Client: The surface my binder covers is a helical face rich in arginine and lysine, along with a hydrophobic stretch near the target's N-terminus. The target is an interleukin family protein from Acanthomorphata, and the binder is a two-helix minibinder of 67 residues.

Target sequence: MAPLSHLLSVLALFTLLAGTSSSPICNNRCCRFVESFPVRLRKLRHDFAQIKDFYEANDDLDSALLDQTVEDSIKSEFACQTIDSILDFYLKTILPKAAAGYPDDTADVKPHVLSIQEIFDQLRTDVTQCRNYFSCKKHFEIRNLTAAYDEMQNKGLFKAMGELDLFFNYIESYLASQRRV

Starting binder: NFERMIIKILAEIVKEMIKIASQQTRELYKQLRQDPDSGEIQSQINQKLENLIALEDELKALEKALQ

Co-folded model of the target and the binder:
């Protein structure tokens, strides 16, 4: 029973590697970004699932980086700008430090951190190029995430990486609200 | 015993498939940086990401079946 089921699954996966994707319906970059985002989010959540236990086990702080003021900003007219600011924070401060790593043998977390970093880098590019499509007109200053992170000293990295799933929820919620007629 | 051996072989095959798909994805990202507006490259990246999710889920299932 179990070997046959796995064999069929592996054979199906093998044909996926050989297959080609469907042509996209979209004819512009911003439409393609919106259409592709569910797949990218799924990969982000999948990568986080591989690393979350490591970061949660080492996070003993009570305070949050992405606090209620950040959540209120996501629910406001400044949602696009808030997402851009959080992307900038992770890309400039958190992900490079997480990718540089801890030189220990505790996990193969680095490939998943690099995957998240690559997807975030493309996401920031898309948000920047598509600001008119999302009505993302002006920069908006949210909570000073860098200052809050610096106050957490050497524990802040674990806190910030552990809050990635919250950030994914913010992005998902925002894009779902944009798909309303 | 034979079932466990088959599952181990399948897990090694899936690990190789993940390595190949990961290398292909990294190459596609490099190509995208050179041609940022390419809808074709973006579509290929999305397909590779879907493939990687499925491969990594199957590897997890195979490893769980062993232990």
């Amino acid at each position: 029973m179990a070997p046959l089921s796995h064999l069929l699954s592996v054979l199906a996966l093998f044909t996926l590697l050989a297959g080609t994707s469907s042509s996209p319906i979209c004819n512009n970059r911003c439409c393609r970004f919106v259409e592709s985002f569910p797949v990218r989010l799924r990969k982000l959540r999948h990568d986080f699932a591989q690393i979350k236990d490591f970061y949660e086990a080492n996070d003993d702080l009570d305070s949050a980086l992405l606090d209620q003021t950040v959540e209120d900003s996501i629910k406001s007219e400044f949602a696009c700008q808030t997402i851009d600011s959080i992307l900038d924070f992770y890309l400039k401060t958190i992900l490079p430090k997480a990718a540089a790593g801890y030189p220990d043998d505790t996990a193969d977390v680095k490939p998943h951190v690099l995957s998240i970093q690559e997807i975030f880098d493309q996401l920031r590019t898309d948000v920047t190029q598509c600001r008119n499509y999302f009505s993302c007109k002006k920069h908006f200053e949210i909570r000073n995430l860098t200052a809050a992170y610096d106050e957490m000293q050497n524990k802040g990295l674990f806190k910030a990486m552990g809050e990635l799933d919250l950030f994914f929820n913010y992005i998902e919620s925002y894009l779902a609200s944009q798909r309303r007629v | 015993n034979f079932e466990r051996m088959i599952i181990k072989i399948l897990a090694e095959i899936v690990k190789e498939m993940i390595k190949i798909a990961s290398q292909q994805t990294r190459e596609l990202y490099k190509q995208l940086r050179q041609d940022p507006d390419s809808g074709e490259i973006q579509s290929q990246i999305n397909q590779k990401l879907e493939n990687l999710i499925a491969l990594e889920d199957e590897l997890k299932a195979l490893e769980k079946a062993l232990q």

Consultant: The structures and binding effects here may be plausible, but all are computed and none is measured. Each trial makes swaps in the parent, the best binder so far, and is compared with it.

Client: What happens with Y29F+Q42M?

Consultant: It ranks better and becomes the parent. On binder helix 1, F29 keeps the tyrosine's packing against target E118 and Q122. On helix 2, Q42 only grazes the target, whereas M42 rests against its R32, F33 and S36. That added packing plausibly helps, though neither swap is tested alone.

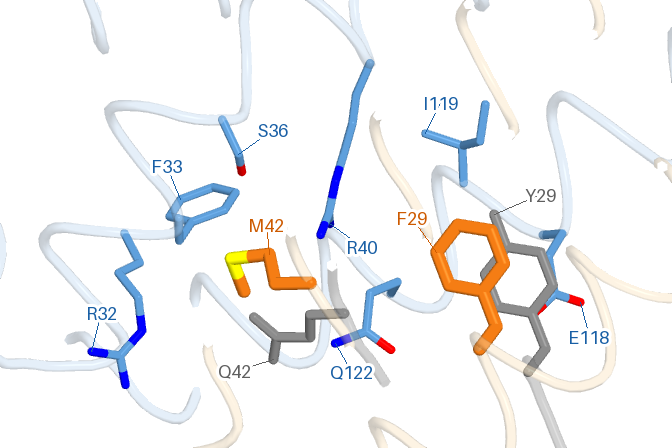
Y29F+Q42M is shown with old side chains in gray, new ones in orange, and target residues, including R32, F33, E118 and Q122, in blue. The close-ups each come from a single predicted structure, whose polar contacts are dashed; the discussion ignores those that don't recur across predictions.

Client: How about L49K?

Consultant: It ranks far lower. Binder L49 lies against target R40 and K43, while the lysine variant has no reliable modelled placement. A likely reason is that it trades a nonpolar contact for a positive charge beside two others.

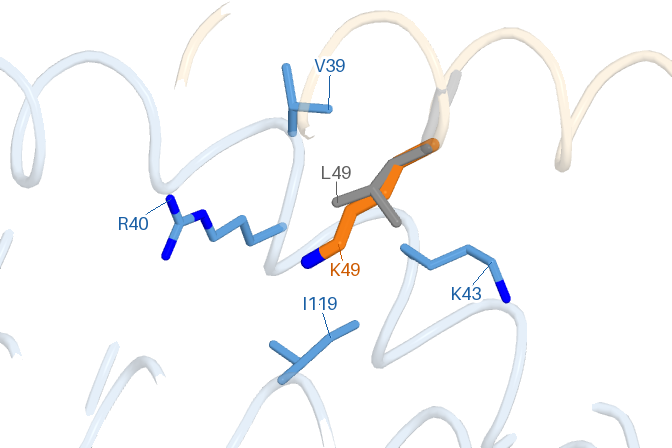
L49K is overlaid on the parent's pose, near target V39, R40, K43 and I119.

Client: And I13L, in helix 1?

Consultant: It is predicted to be tolerated, ranking about level, so the parent stays. Binder I13 skims target V10; after the swap, binder L13 and L10 both pack against it, to no evident benefit.

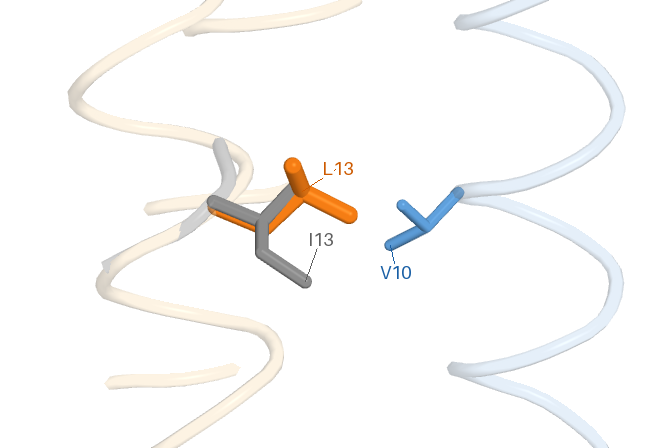
I13L appears beside target V10.

Client: What does L52Y do?

Consultant: It is expected to hurt badly. L52, on binder helix 2, leans on target K43. The variant cannot be placed with confidence, so I can only suggest that the larger ring fits poorly there.

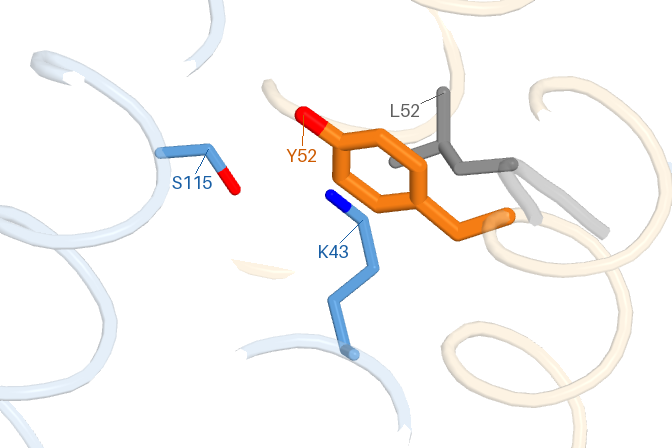
L52Y is drawn with target K43 and S115.

Client: How does E58N+A65E fare?

Consultant: The predicted effect is positive, and both swaps carry forward. Late in binder helix 2, E58 hydrogen-bonds to target H6 and packs against target V10 and L13, while A65 brushes that same histidine. Neither replacement holds a steady contact, so the contacts do not explain the gain.

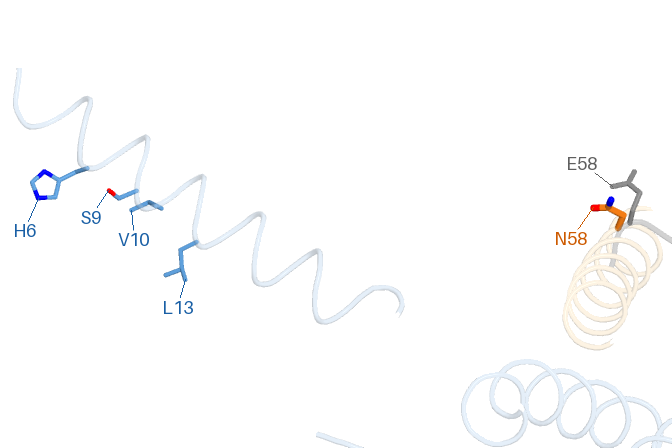
E58N is shown with target H6, S9, V10 and L13.

Client: What about L32V+L49P?

Consultant: That pair ranks far worse. Binder L32 normally meets target Q122, and L49 meets target R40 and K43, but the variant's binding arrangement is uncertain. Proline may disrupt helix 2, and valine has less reach than leucine; either could contribute.

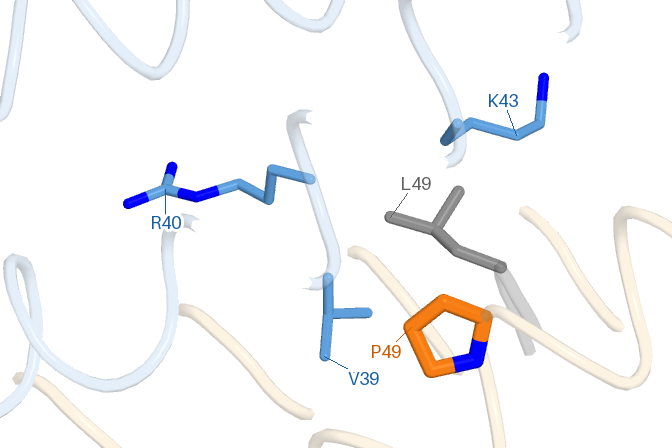
L49P appears with target V39, R40 and K43.

Client: And F29N+D37W?

Consultant: It is predicted to be highly damaging. Binder F29 packs against target E118, I119 and Q122, while N29 makes only glancing contact. In the binder's loop, W37 reaches target R29, Q129 and C130, but D37's backbone hydrogen bond to target R32 disappears, as does binder M42's packing on that arginine. The new contacts apparently cannot cover the combined losses.

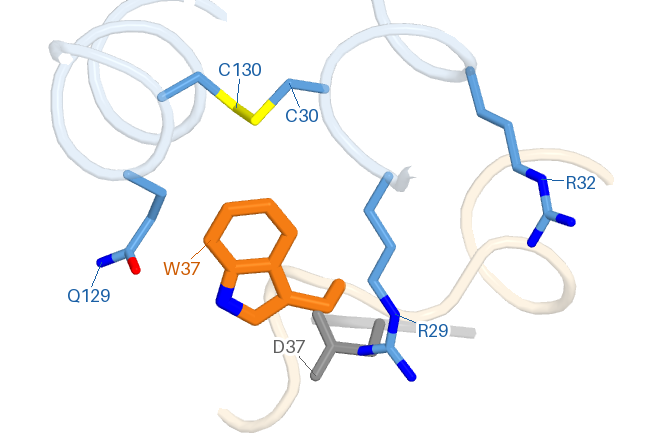
D37W is drawn with target R29, R32, Q129 and C130.

Client: What comes of I45Q?

Consultant: It ranks much lower. I45, on binder helix 2, only lightly touches target R40, yet the variant has no dependable pose. So faint a contact hardly explains the drop; perhaps isoleucine also supports the binder's own fold.

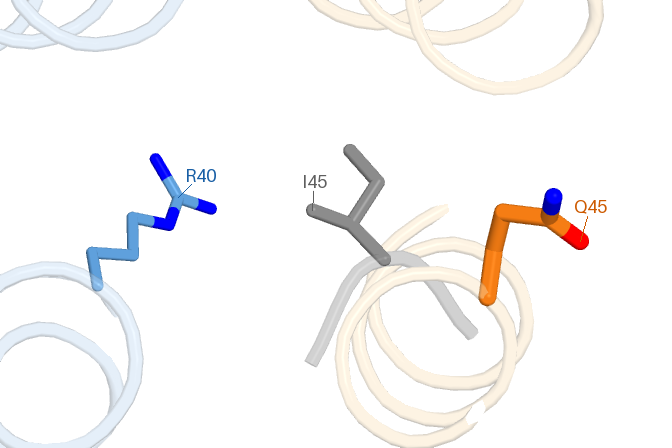
I45Q is superimposed on the parent's pose beside target R40.

Client: How about E50L?

Consultant: This swap is predicted to be advantageous and joins the parent. E50, on binder helix 2, touches target V39 and forms a salt bridge with target R42. Leucine packs against both, and binder P36 gains contact with target R29. Nonpolar packing on valine and the arginine's carbon chain seems to be worth more here than the charge pair.

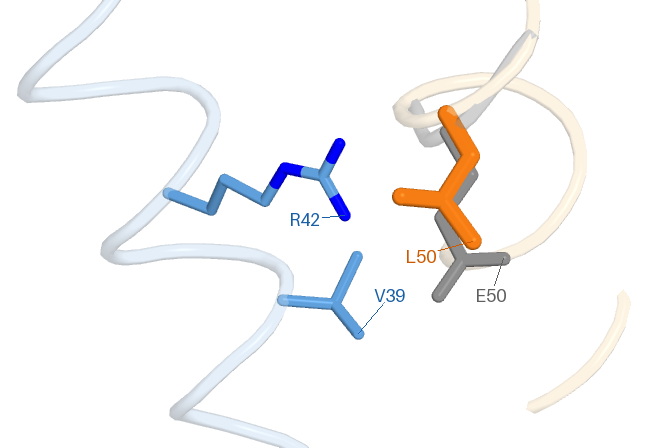
E50L is shown beside target V39 and R42.

Client: What does L49F do?

Consultant: It ranks worse. Phenylalanine keeps leucine's contacts with target R40 and K43 and adds V39 and I119, while binder D37 gains a salt bridge to target R29. However, binder N46 loses its hydrogen bond to target R40. The ring may disturb that neighbouring bond, a reminder that more contact need not mean a better fit.

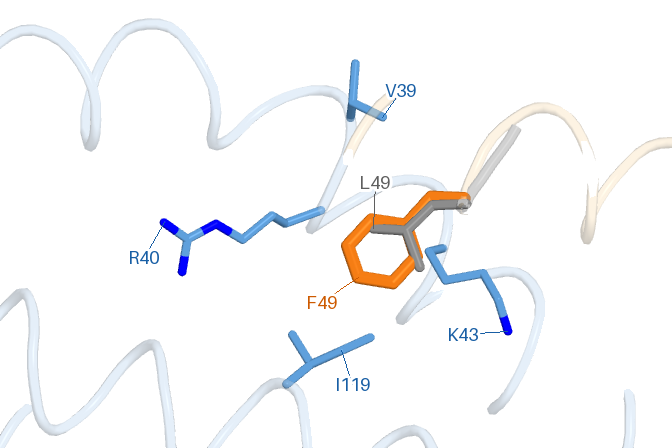
L49F appears among target V39, R40, K43 and I119.

Client: And E27Q+I53L?

Consultant: The predicted effect is strongly negative. Binder position 27 has no lasting target contact either way, and L53 meets target R42, K43 and H46 as I53 does. Some packing appears elsewhere, but binder N46 and D57 lose hydrogen bonds to the target's S36 backbone and H46, respectively, and binder L50 leaves target R42. Leucine's different branching may shift helix 2, though E27Q cannot be cleared.

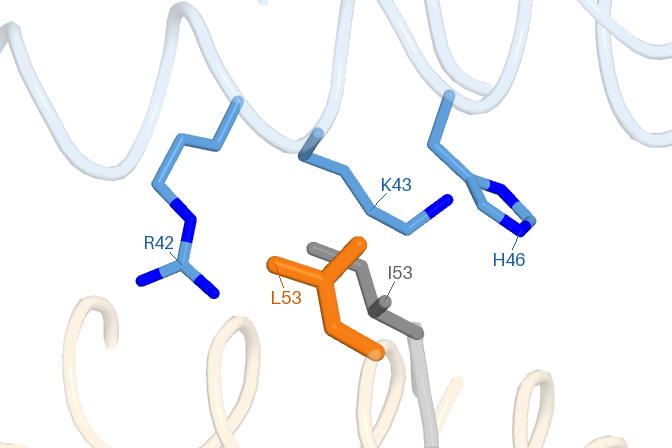
I53L is drawn with target R42, K43 and H46.

Client: What about I53E?

Consultant: It is expected to hurt. Glutamate forms a salt bridge with target R42 and still touches H46, but gives up isoleucine's packing on target K43. Binder N46 also loses its bond to target R40. Shape seems to matter more here than an opposite charge.

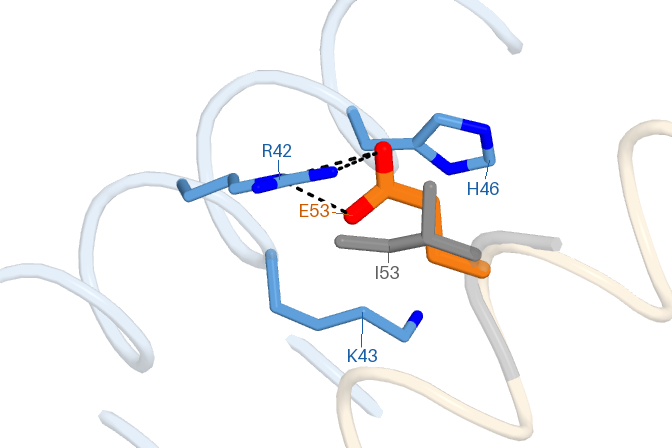
I53E is shown with target R42, K43 and H46.

Client: How does I45Y+I53L fare?

Consultant: It ranks far lower. Binder Y45 keeps contact with target R40 and adds a hydrogen bond to target Q122, while L53 retains isoleucine's partners. On binder helix 1, however, F29 and R33 lose target E118, and L32 loses target Q122. Tyrosine may wedge that helix away, but I53L occurs in both this pair and the one with E27Q, so it is also suspect.

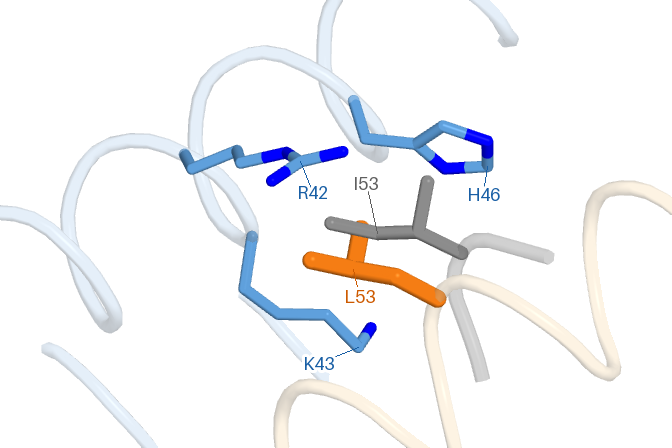
I53L, from I45Y+I53L, appears beside target R42, K43 and H46.

Client: What happens with L50F+E56L?

Consultant: The pair is predicted to be severely damaging, and no trustworthy pose emerges. In the parent, L50 fits against target V39 and R42, while E56 forms a salt bridge with target K43 and a hydrogen bond with target H46. Leucine can make neither bond, and phenylalanine may be too bulky; their effects cannot be separated.

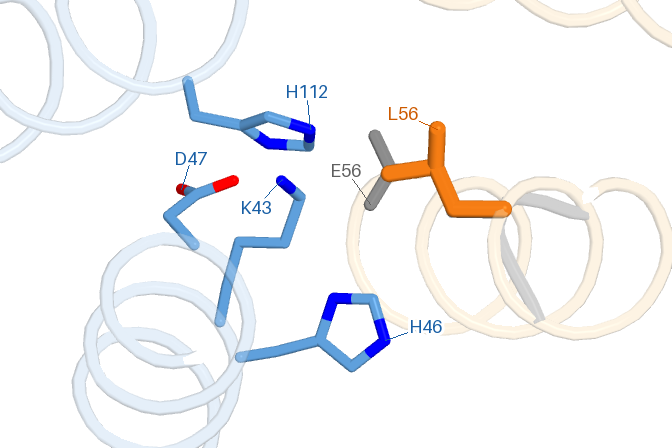
E56L is laid over the parent's pose, with target K43, H46, D47 and H112.

Client: And D37N+E56D?

Consultant: The predicted effect is about neutral, so the parent stands. Binder N37 keeps the backbone hydrogen bond to target R32, and D56 keeps the bond to target H46. The salt bridges to target R32 and K43 vanish, along with binder D57's bond to H46, suggesting that these are dispensable here.

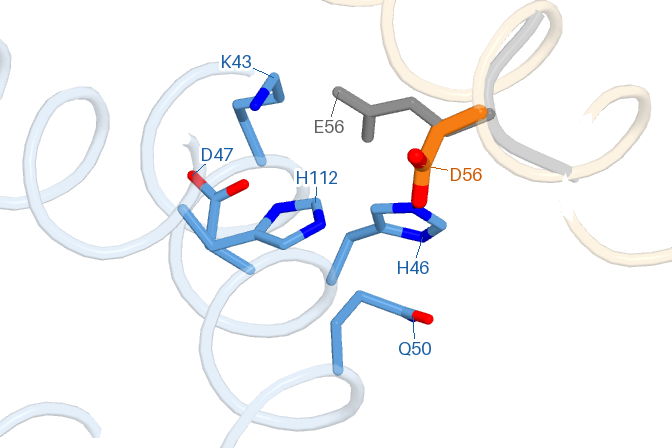
E56D is drawn with target K43, H46, D47, Q50 and H112.

Client: Which design is best overall?

Consultant: The one carrying Y29F+Q42M+E50L+E58N+A65E, which ranks far better than the start and has a confidently predicted interface.

Its sequence: NFERMIIKILAEIVKEMIKIASQQTRELFKQLRQDPDSGEIMSQINQKLLNLIALEDNLKALEKELQ

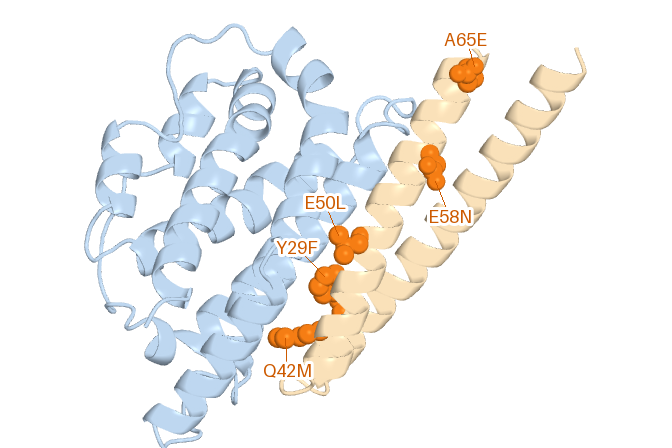
The final complex shows the target in pale blue and the binder in pale orange, with side chains that differ from the start as orange spheres.

Client: So what does this target want from a binder?

Consultant: The predictions favor medium-sized nonpolar side chains along the target's V39, R40, R42 and K43, despite that surface's positive charge. Binder I45, L49, L50, L52 and I53 supply them. Alongside, binder M42 covers target R32 and F33, and binder F29 and L32 cover target Q122. The favored design also keeps hydrogen bonds from binder N46 to target R40 and from position 56 to target H46, where aspartate appears acceptable too.

The predictions disfavor lysine or phenylalanine at binder position 49, tyrosine at 52, glutamine at 45 and glutamate at 53. Proline at 49, leucine at 53 or 56, and rings at 37, 45 or 50 deserve caution, as do smaller residues at 29 and 32, though that evidence comes only from paired swaps. Overall, they favor well-fitted aliphatic packing over extra bulk or extra salt bridges.